Client: The target is a bacterial NadR/Ttd14 AAA domain-containing protein.

Target sequence: MRLLRVAIIGPESTGKTTLARDLANAYGTTWVHEYSREYLEGLGRPYEERDLAEIARGQIAAEKETTKTADRILFADTNLWVIKIWSEVKYGRCDPFIEEQLHAHRYDLTLLTAADLPWVPDPLRELPDDAARRDLFATYHRCLQEAGVVPSVVRGTGSSRLQSALEAVAKLLDANPCDGE

Starting minibinder: MVILRELSRDGDIRTYEAEIREEGKEPVYLIIIVRGKDIIEILDENGNPLSEDERKVYARYALYISYLLLRLQ

Predicted complex (target, then binder):
């Protein structure tokens, strides 16, 4: 039986970690934690461009380890798309290792979480943090589409967000029956 | 939520206060020293190295803080 892989990506404070955990619990399986938190917590210096490749290696290793205990489906809180986008945004380039791994390892479903932002009538009145997260969402969406990845966009908060994600996962499972038939 | 406030600027070096707000928690204040696009130092609000708890908070937002700093250039 093939393990299905679901990535959850999106801007900060859009509930990615909560969603990954809740989905894993709902399906009686496990989820991959975002490795950058562990790496950066222990780094002891500001990160540099070279650290993004190390974070990518750690994320891949964490996913491999978590796969050992997954049952039918695995949820990943982030993936190498996030690292690639960060590398390109800050440095204008991306380590070839990250590019190679993105081509070699595909996900069966990508959930893209949106910030729950208030509408504002005048862009100049928008909080800088809100504007940054809206622009970052647009960047994720564009980069995925250019690479031929069509994400399922997850909006809202709390139970409505989880329900939306459950529906997308259910469609994935329906298209990939466990017994192959 | 992350709020950046520029505290000083000396040529290529900029110093920011980062106020990090998380639901249900007291705000965390970090001092972020930047040269060009790069964060070169991260300190607590008193200019000291970060505590373990402050490092955890920073680790959650480090990449995003870098993004916010680029937008402010």
């Amino acid at each position: 039986m093939r393990l299905l892989r679901v990535a959850i990506i999106g801007p900060e404070s859009t509930g990615k970690t909560t969603l990954a955990r809740d989905l894993a619990n709902a399906y009686g399986t496990t989820w991959v934690h975002e490795y950058s938190r562990e790496y950066l917590e222990g780094l002891g210096r500001p990160y540099e461009e070279r650290d993004l490749a190390e974070i990518a290696r750690g994320q891949i290793a964490a996913e491999k380890e978590t796969t050992k205990t997954a049952d039918r489906i695995l949820f990943a809180d982030t993936n190498l798309w996030v690292i690639k986008i960060w590398s390109e945004v800050k440095y204008g380039r991306c380590d070839p290792f990250i590019e190679e791994q993105l081509h070699a390892h595909r996900y069966d479903l990508t959930l893209l979480t949106a910030a729950d932002l208030p509408w504002v009538p005048d862009p100049l009145r928008e909080l800088p943090d809100d504007a940054a997260r809206r622009d970052l969402f647009a960047t994720y969406h564009r980069c995925l589409q250019e690479a031929g990845v069509v994400p399922s966009v997850v909006r809202g908060t709390g139970s409505s967000r989880l329900q939306s994600a459950l529906e997308a996962v259910a469609k994935l499972l329906d298209a990939n029956p466990c017994d192959g038939e | 939520m992350v709020i950046l406030r520029e505290l000083s600027r000396d040529g290529d070096i900029r110093t920011y206060e980062a106020e990090i707000r998380e639901e249900g928690k007291e705000p965390v204040y970090l001092i972020i020293i930047v040269r060009g696009k790069d964060i070169i130092e991260i300190l607590d609000e008193n200019g000291n190295p970060l505590s373990e708890d402050e490092r955890k908070v920073y680790a959650r937002y480090a990449l995003y803080i870098s993004y916010l700093l680029l937008r402010l250039q």

Consultant: Every structure and binding effect here comes from a prediction model, not a laboratory measurement.

Client: In the binder's helix, do A to G at position 62 and S to M at position 66 leave predicted binding unchanged?

Consultant: No, it falls sharply. G62 nearly loses alanine's contact with target Y47, and M66 gives up serine's hydrogen bonds to target Y47 and K90, suggesting that position 66 needs a polar group. The starting design remains the baseline.

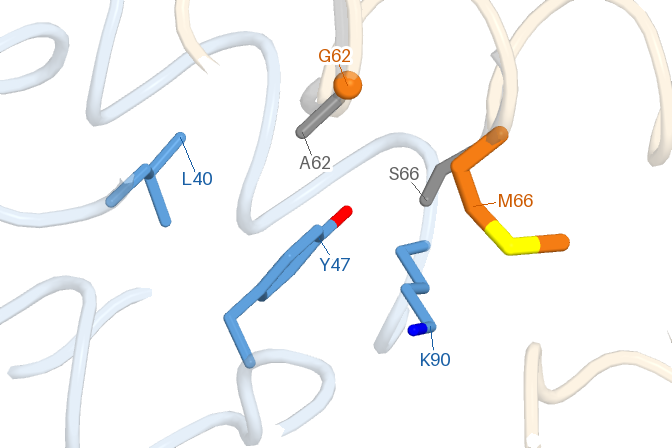
A62G and S66M near target L40, Y47 and K90, with old side chains gray, new ones orange and target residues blue. These views use one predicted model apiece and draw its polar contacts as dashes; the text follows the consensus of the predictions, so the two can differ.

Client: Categorise A to M at position 59, L to Y at 70 and R to T at 71: affinity-enhancing, reducing or neutral?

Consultant: Strongly affinity-reducing in the prediction, with no reliable placement of the binder. In the baseline helix, A59 nestles against target R37, L40 and E41, L70 meets V89 and K90, and R71 pairs with D135. Crowding or the lost salt bridge could be responsible.

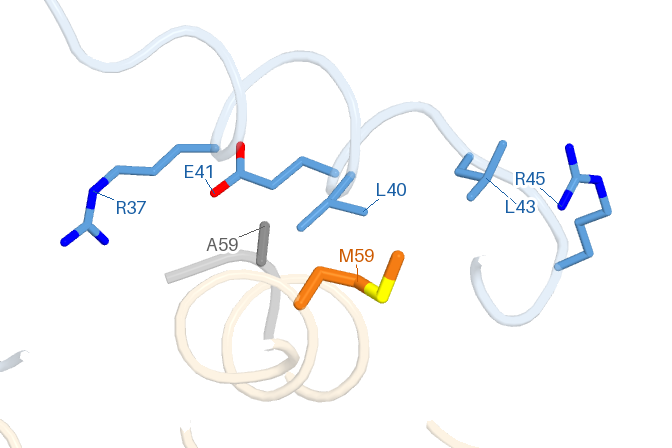
A59M beside target R37, L40 and E41.

Client: Would one anticipate weaker predicted binding from K to D at loop position 37, Y to Q at 67 and L to N at 70?

Consultant: Yes, far weaker binding is predicted, and the docking is uncertain. Binder K37 only grazes the target, but Y67 lies against target W86, V89, A132 and L136, with L70 alongside. Smaller polar side chains probably cover this hydrophobic patch poorly.

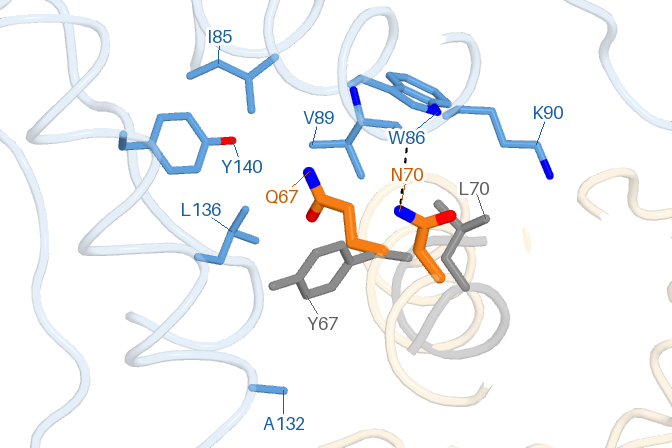
Y67Q and L70N near target W86, V89, K90 and L136.

Client: Do I to L at strand position 39, A to E at 59 and Y to W at 64 leave predicted binding unchanged?

Consultant: No, it drops steeply, leaving no trustworthy pose. Binder I39 normally touches target P46, while Y64 fits among E12, W86, A132 and R133 and hydrogen-bonds to D129. Tryptophan may be too bulky there, and the new glutamate may be repelled by target E41.

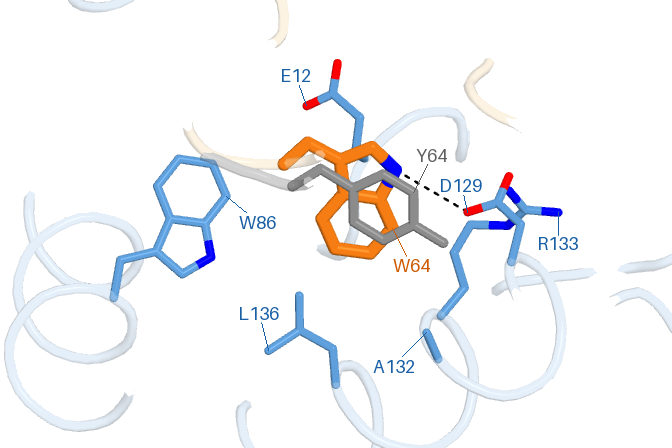
Y64W among target E12, D129 and R133.

Client: How would you categorise I to E at position 39, R to E at 55 and Y to R at 64?

Consultant: As heavily affinity-reducing by prediction, with no dependable pose. Binder R55 hardly reaches target E41, so the likelier losses are the nonpolar contact with target P46 and the ring at 64.

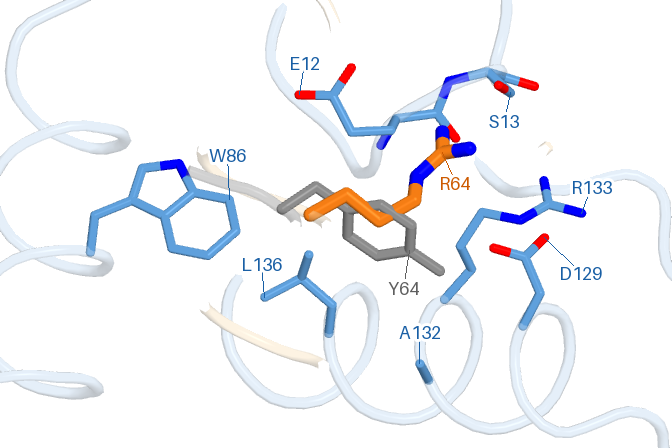
Y64R laid onto the baseline pose, near target E12, D129 and R133.

Client: Would one anticipate weaker predicted binding from V to I at position 2, L to F at 63 and Y to F at 67?

Consultant: No, better binding is predicted, and this mutant becomes the baseline. On the binder's first strand, I2 retains the backbone hydrogen bond to target D129. F63 keeps leucine's partners, target Y47 and W86, and adds S36 and L52, while F67 covers the same patch without a hydroxyl. Fuller hydrophobic packing is a plausible cause, though no substitution is isolated.

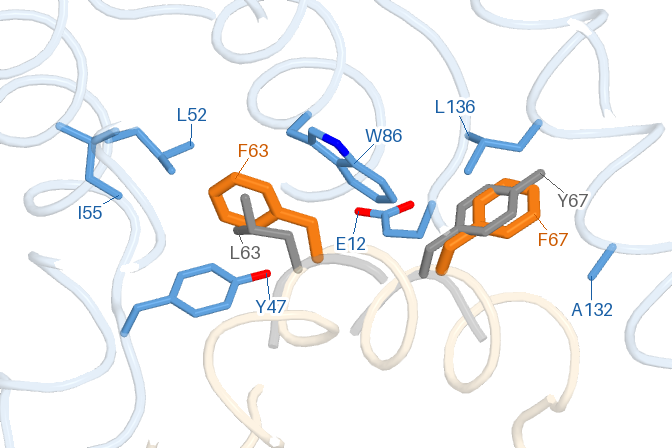
L63F and Y67F among target Y47, L52, W86 and L136.

Client: Do I to M at position 40, I to W at 42 and K to N at 56 leave predicted binding unchanged?

Consultant: No, it goes far down, and the model cannot settle on a pose. The strand residues I40 and I42 lie near target P46, and helix residue K56 rests on target E41. Tryptophan might not fit, and asparagine removes a charge that complements E41.

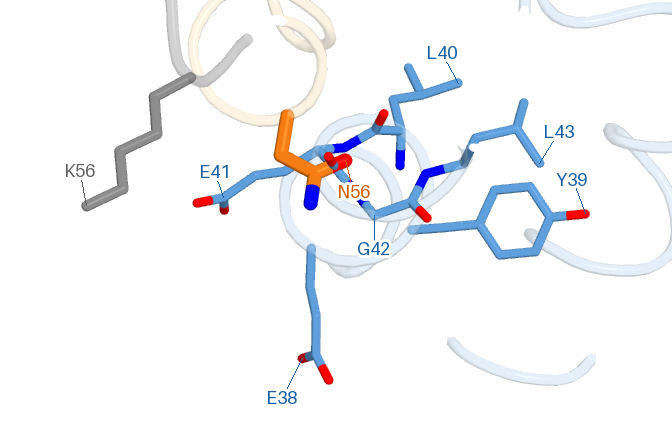
K56N laid onto the baseline pose, near target L40 and E41.

Client: Which category fits I to K at position 42 with L to H at 68?

Consultant: Affinity-reducing, by a large predicted margin. K42 trades packing on target P46 for a hydrogen bond to the R45 backbone. H68, replacing a helix leucine that scarcely touches the target, bonds to target E12 and presses on D129 and A132. Binder Y64 loses its hold on D129, so the new bonds may displace better ones.

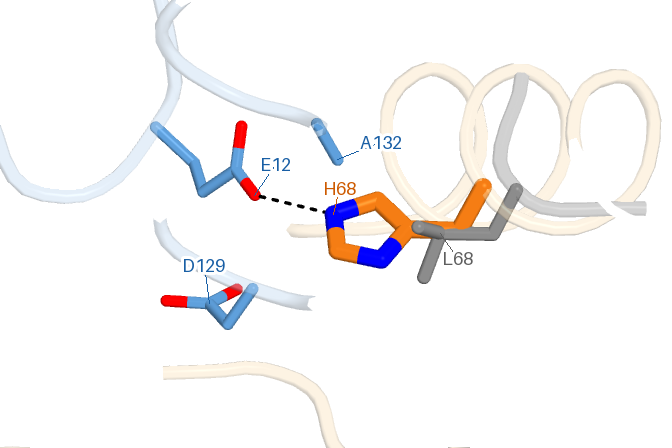
L68H beside target E12, D129 and A132.

Client: Would one anticipate weaker predicted binding from R to E at position 60, F to L at 63 and F to Y at 67?

Consultant: Yes, weaker binding is predicted. E60 gains a salt bridge to target R37, but L63 no longer reaches target S36 or L52. Since both phenylalanines revert while I2 stays, the result supports the rings as the source of the earlier gain, although E60 clouds the comparison.

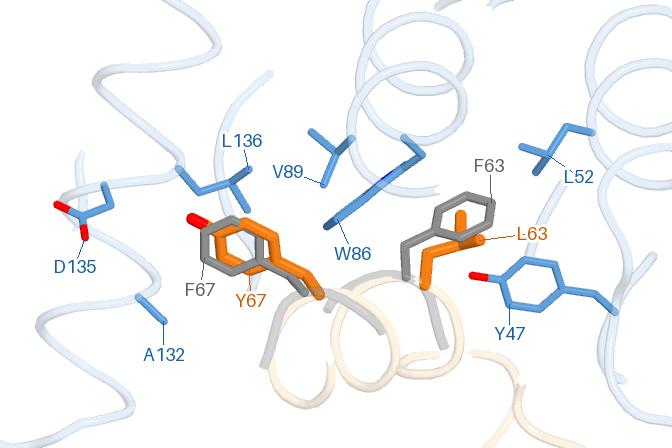
F63L and F67Y near target Y47, L52, W86 and L136.

Client: Do R to G at position 55, Y to K at 64 and F to W at 67 leave predicted binding unchanged?

Consultant: No, it declines greatly. K64 pairs with target D129, but sits near the positive R133 and loses most of the ring's packing. W67 adds a hydrogen bond to the target A132 backbone, evidently without compensating. G55 makes no lasting contact and may loosen the helix.

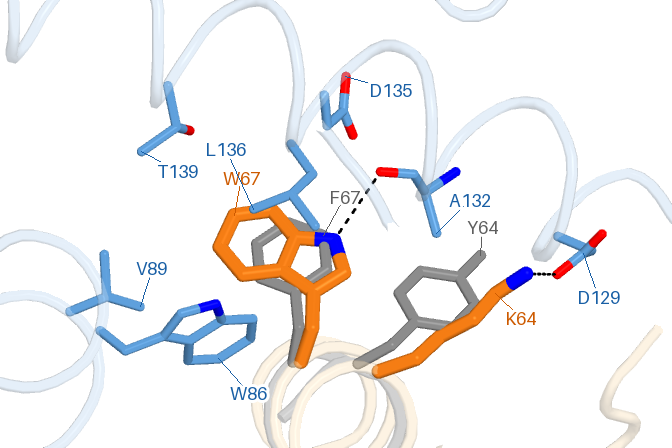
Y64K and F67W near target W86, D129, A132 and L136.

Client: Categorise I to L at position 42, A to M at 62 and R to K at 71.

Consultant: Markedly affinity-reducing, as modelled. L42 still touches target P46, and K71 keeps the D135 salt bridge but leaves A132. M62 spreads onto target L40 and W86, while binder F63 loses target Y47 and binder S66 its bond to K90. The methionine may crowd its neighbours.

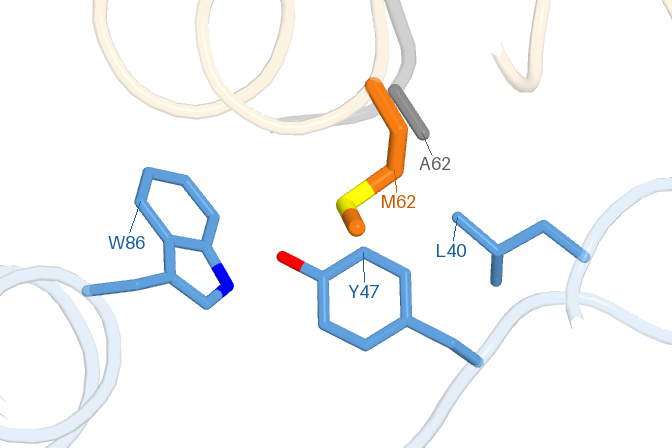
A62M against target L40, Y47 and W86.

Client: Would one anticipate weaker predicted binding from Y to H at position 61 and F to E at 63?

Consultant: Yes, much weaker binding is expected. H61 keeps tyrosine's contact with target E12 and adds a hydrogen bond. E63 bonds to target Y140 but abandons S36, Y47 and L52, and the binder shifts. Placing a charge in that largely hydrophobic pocket is probably costly.

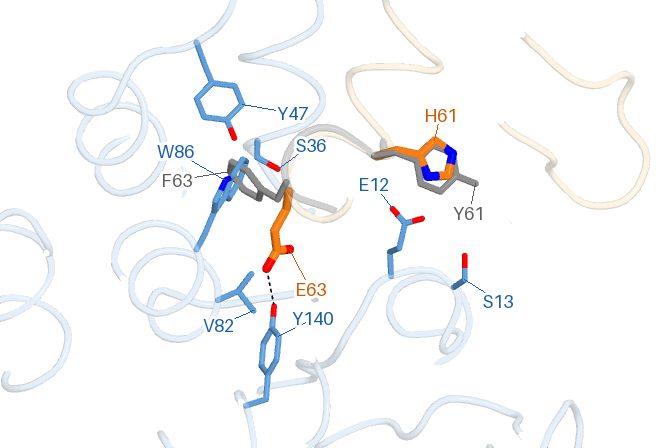
Y61H and F63E near target E12, Y47, W86 and Y140.

Client: Do K to R at position 56, Y to F at 64 and S to D at 66 leave predicted binding unchanged?

Consultant: No, it goes up, making this mutant the baseline. R56 forms a salt bridge with target E41. D66 forms another with target K90 and hydrogen-bonds to Y47 and W86. F64 gives up the hydrogen bonds to target D129 yet keeps most of the packing, which suggests the ring matters more than the hydroxyl. The three share the credit.

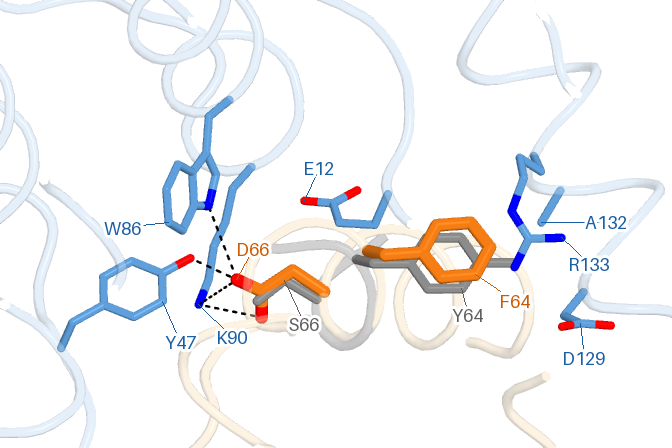
Y64F and S66D near target Y47, W86, K90 and D129.

Client: How would you categorise R to E at position 56, A to G at 59 and R to K at 60?

Consultant: Roughly affinity-neutral in the prediction, so the baseline stays. E56 swaps the salt bridge for a like charge beside target E41, G59 loses most of alanine's packing, and K60 still faces target R37. The contacts do not explain this tolerance, but the bridge at 56 appears dispensable.

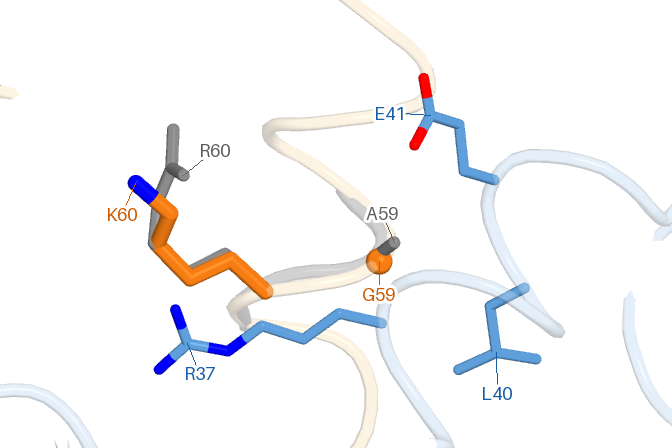
A59G and R60K near target R37, L40 and E41.

Client: Would one anticipate weaker predicted binding from K to E at position 37 and Y to W at 58?

Consultant: No, stronger binding is predicted, and both substitutions join the baseline. Binder E37 makes a backbone hydrogen bond with target K90, and replacing the positive charge near that lysine may help. W58 has no stable target contact, where tyrosine just brushes Y47, so any contribution is probably indirect. Binder F63 also gains target L40 and Y47.

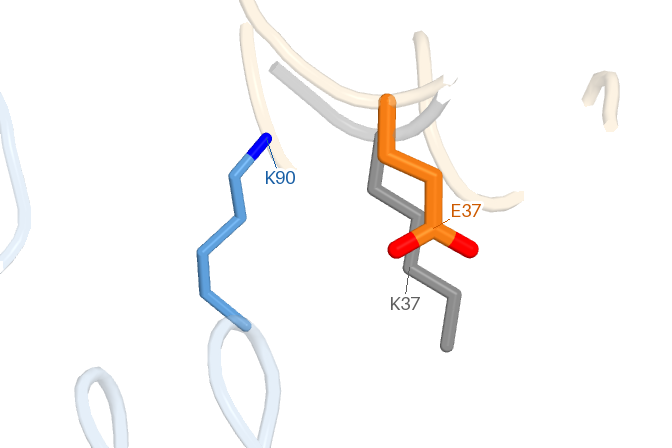
K37E beside target K90.

Client: Do R to K at position 55, F to A at 64 and D to E at 66 leave predicted binding unchanged?

Consultant: No, it falls a long way. K55 stays peripheral, and E66 preserves the links to target Y47 and K90, though not W86. A64 loses the packing on target D129, A132 and R133, making the missing ring the likeliest cause.

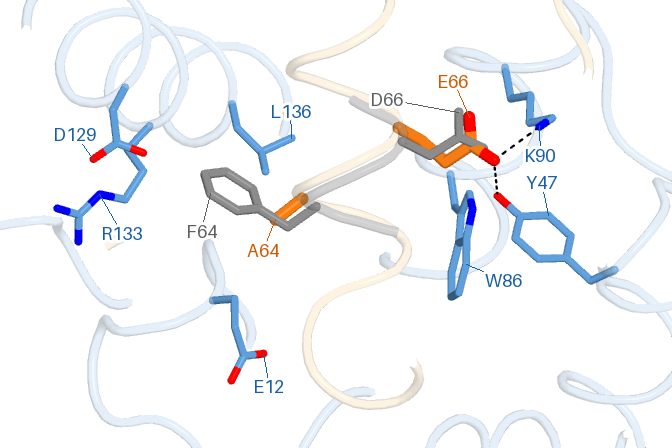
F64A and D66E near target E12, Y47, K90 and R133.

Client: Which category fits D to T at position 66 with L to M at 68?

Consultant: Strongly affinity-reducing, by prediction. T66 still hydrogen-bonds to target Y47 but loses the K90 salt bridge and the packing on Y47 and W86. M68 keeps target D129 and adds P128, so I suspect the loss of aspartate.

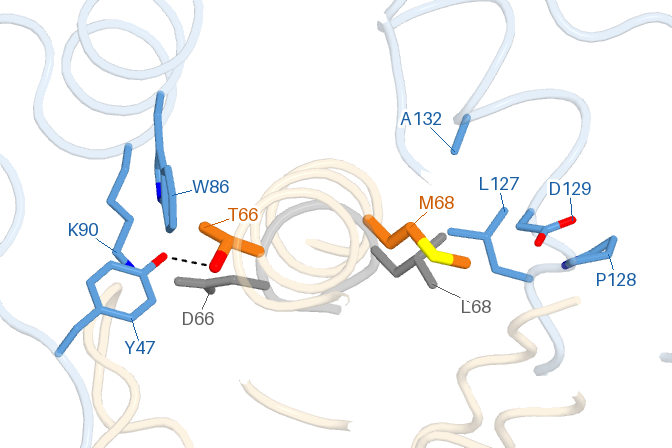
D66T and L68M near target Y47, K90, P128 and D129.

Client: Would one anticipate weaker predicted binding from A to G at position 59, F to E at 63 and F to Q at 64?

Consultant: Yes, far weaker binding is expected. The binder moves, E63 leaves target L40, Y47 and L52 and approaches the like-charged E34, and Q64 exchanges most of its packing for a hydrogen bond to D129. G59 appears in a neutral mutant too, so the lost rings probably dominate.

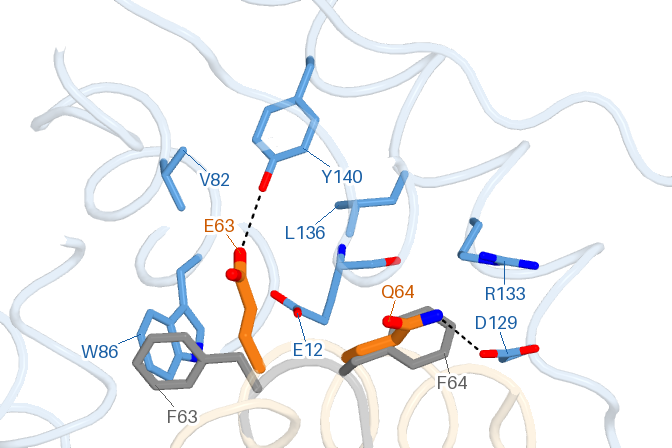
F63E and F64Q near target W86, D129, R133 and Y140.

Client: Which design is best overall?

Consultant: The baseline carrying I2, E37, R56, W58, F63, F64, D66 and F67. It has a confidently modelled interface and is predicted to bind far better than the start.

Final sequence: MIILRELSRDGDIRTYEAEIREEGKEPVYLIIIVRGEDIIEILDENGNPLSEDERRVWARYAFFIDFLLLRLQ

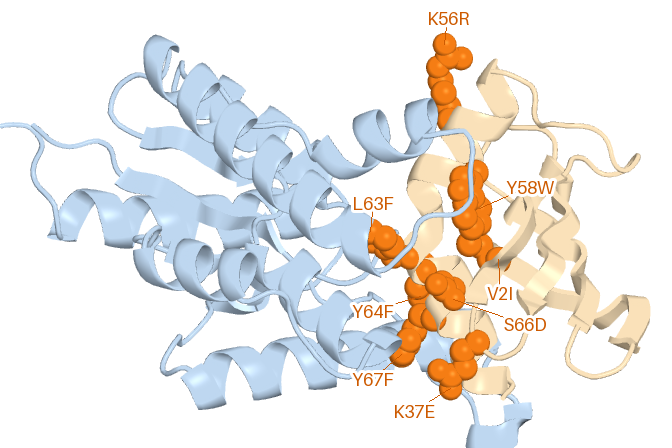
The final complex, with the target pale blue, the binder pale orange and side chains differing from the start as orange spheres.

Client: What does this target want from a binder?

Consultant: The predictions favor a helix with three phenylalanines: F63 against target L40, Y47, L52 and W86, F64 among E12, D129, A132 and R133, and F67 over W86, V89, A132 and L136. Beside them, they favor aspartate at 66 for target K90 and Y47, and perhaps an acidic residue at binder position 37.

The best design also keeps alanines at 59 and 62, leucines at 68 and 70, arginine at 71 for target D135, and isoleucines at 39 and 42 against target P46. Positions 56 and 60 look more forgiving.

Substitutions are only ever compared in groups, but the predictions argue against bulk at 59 or 62, tryptophan or polar replacements for the three rings, and giving up hydrophobic packing to gain a hydrogen bond or salt bridge.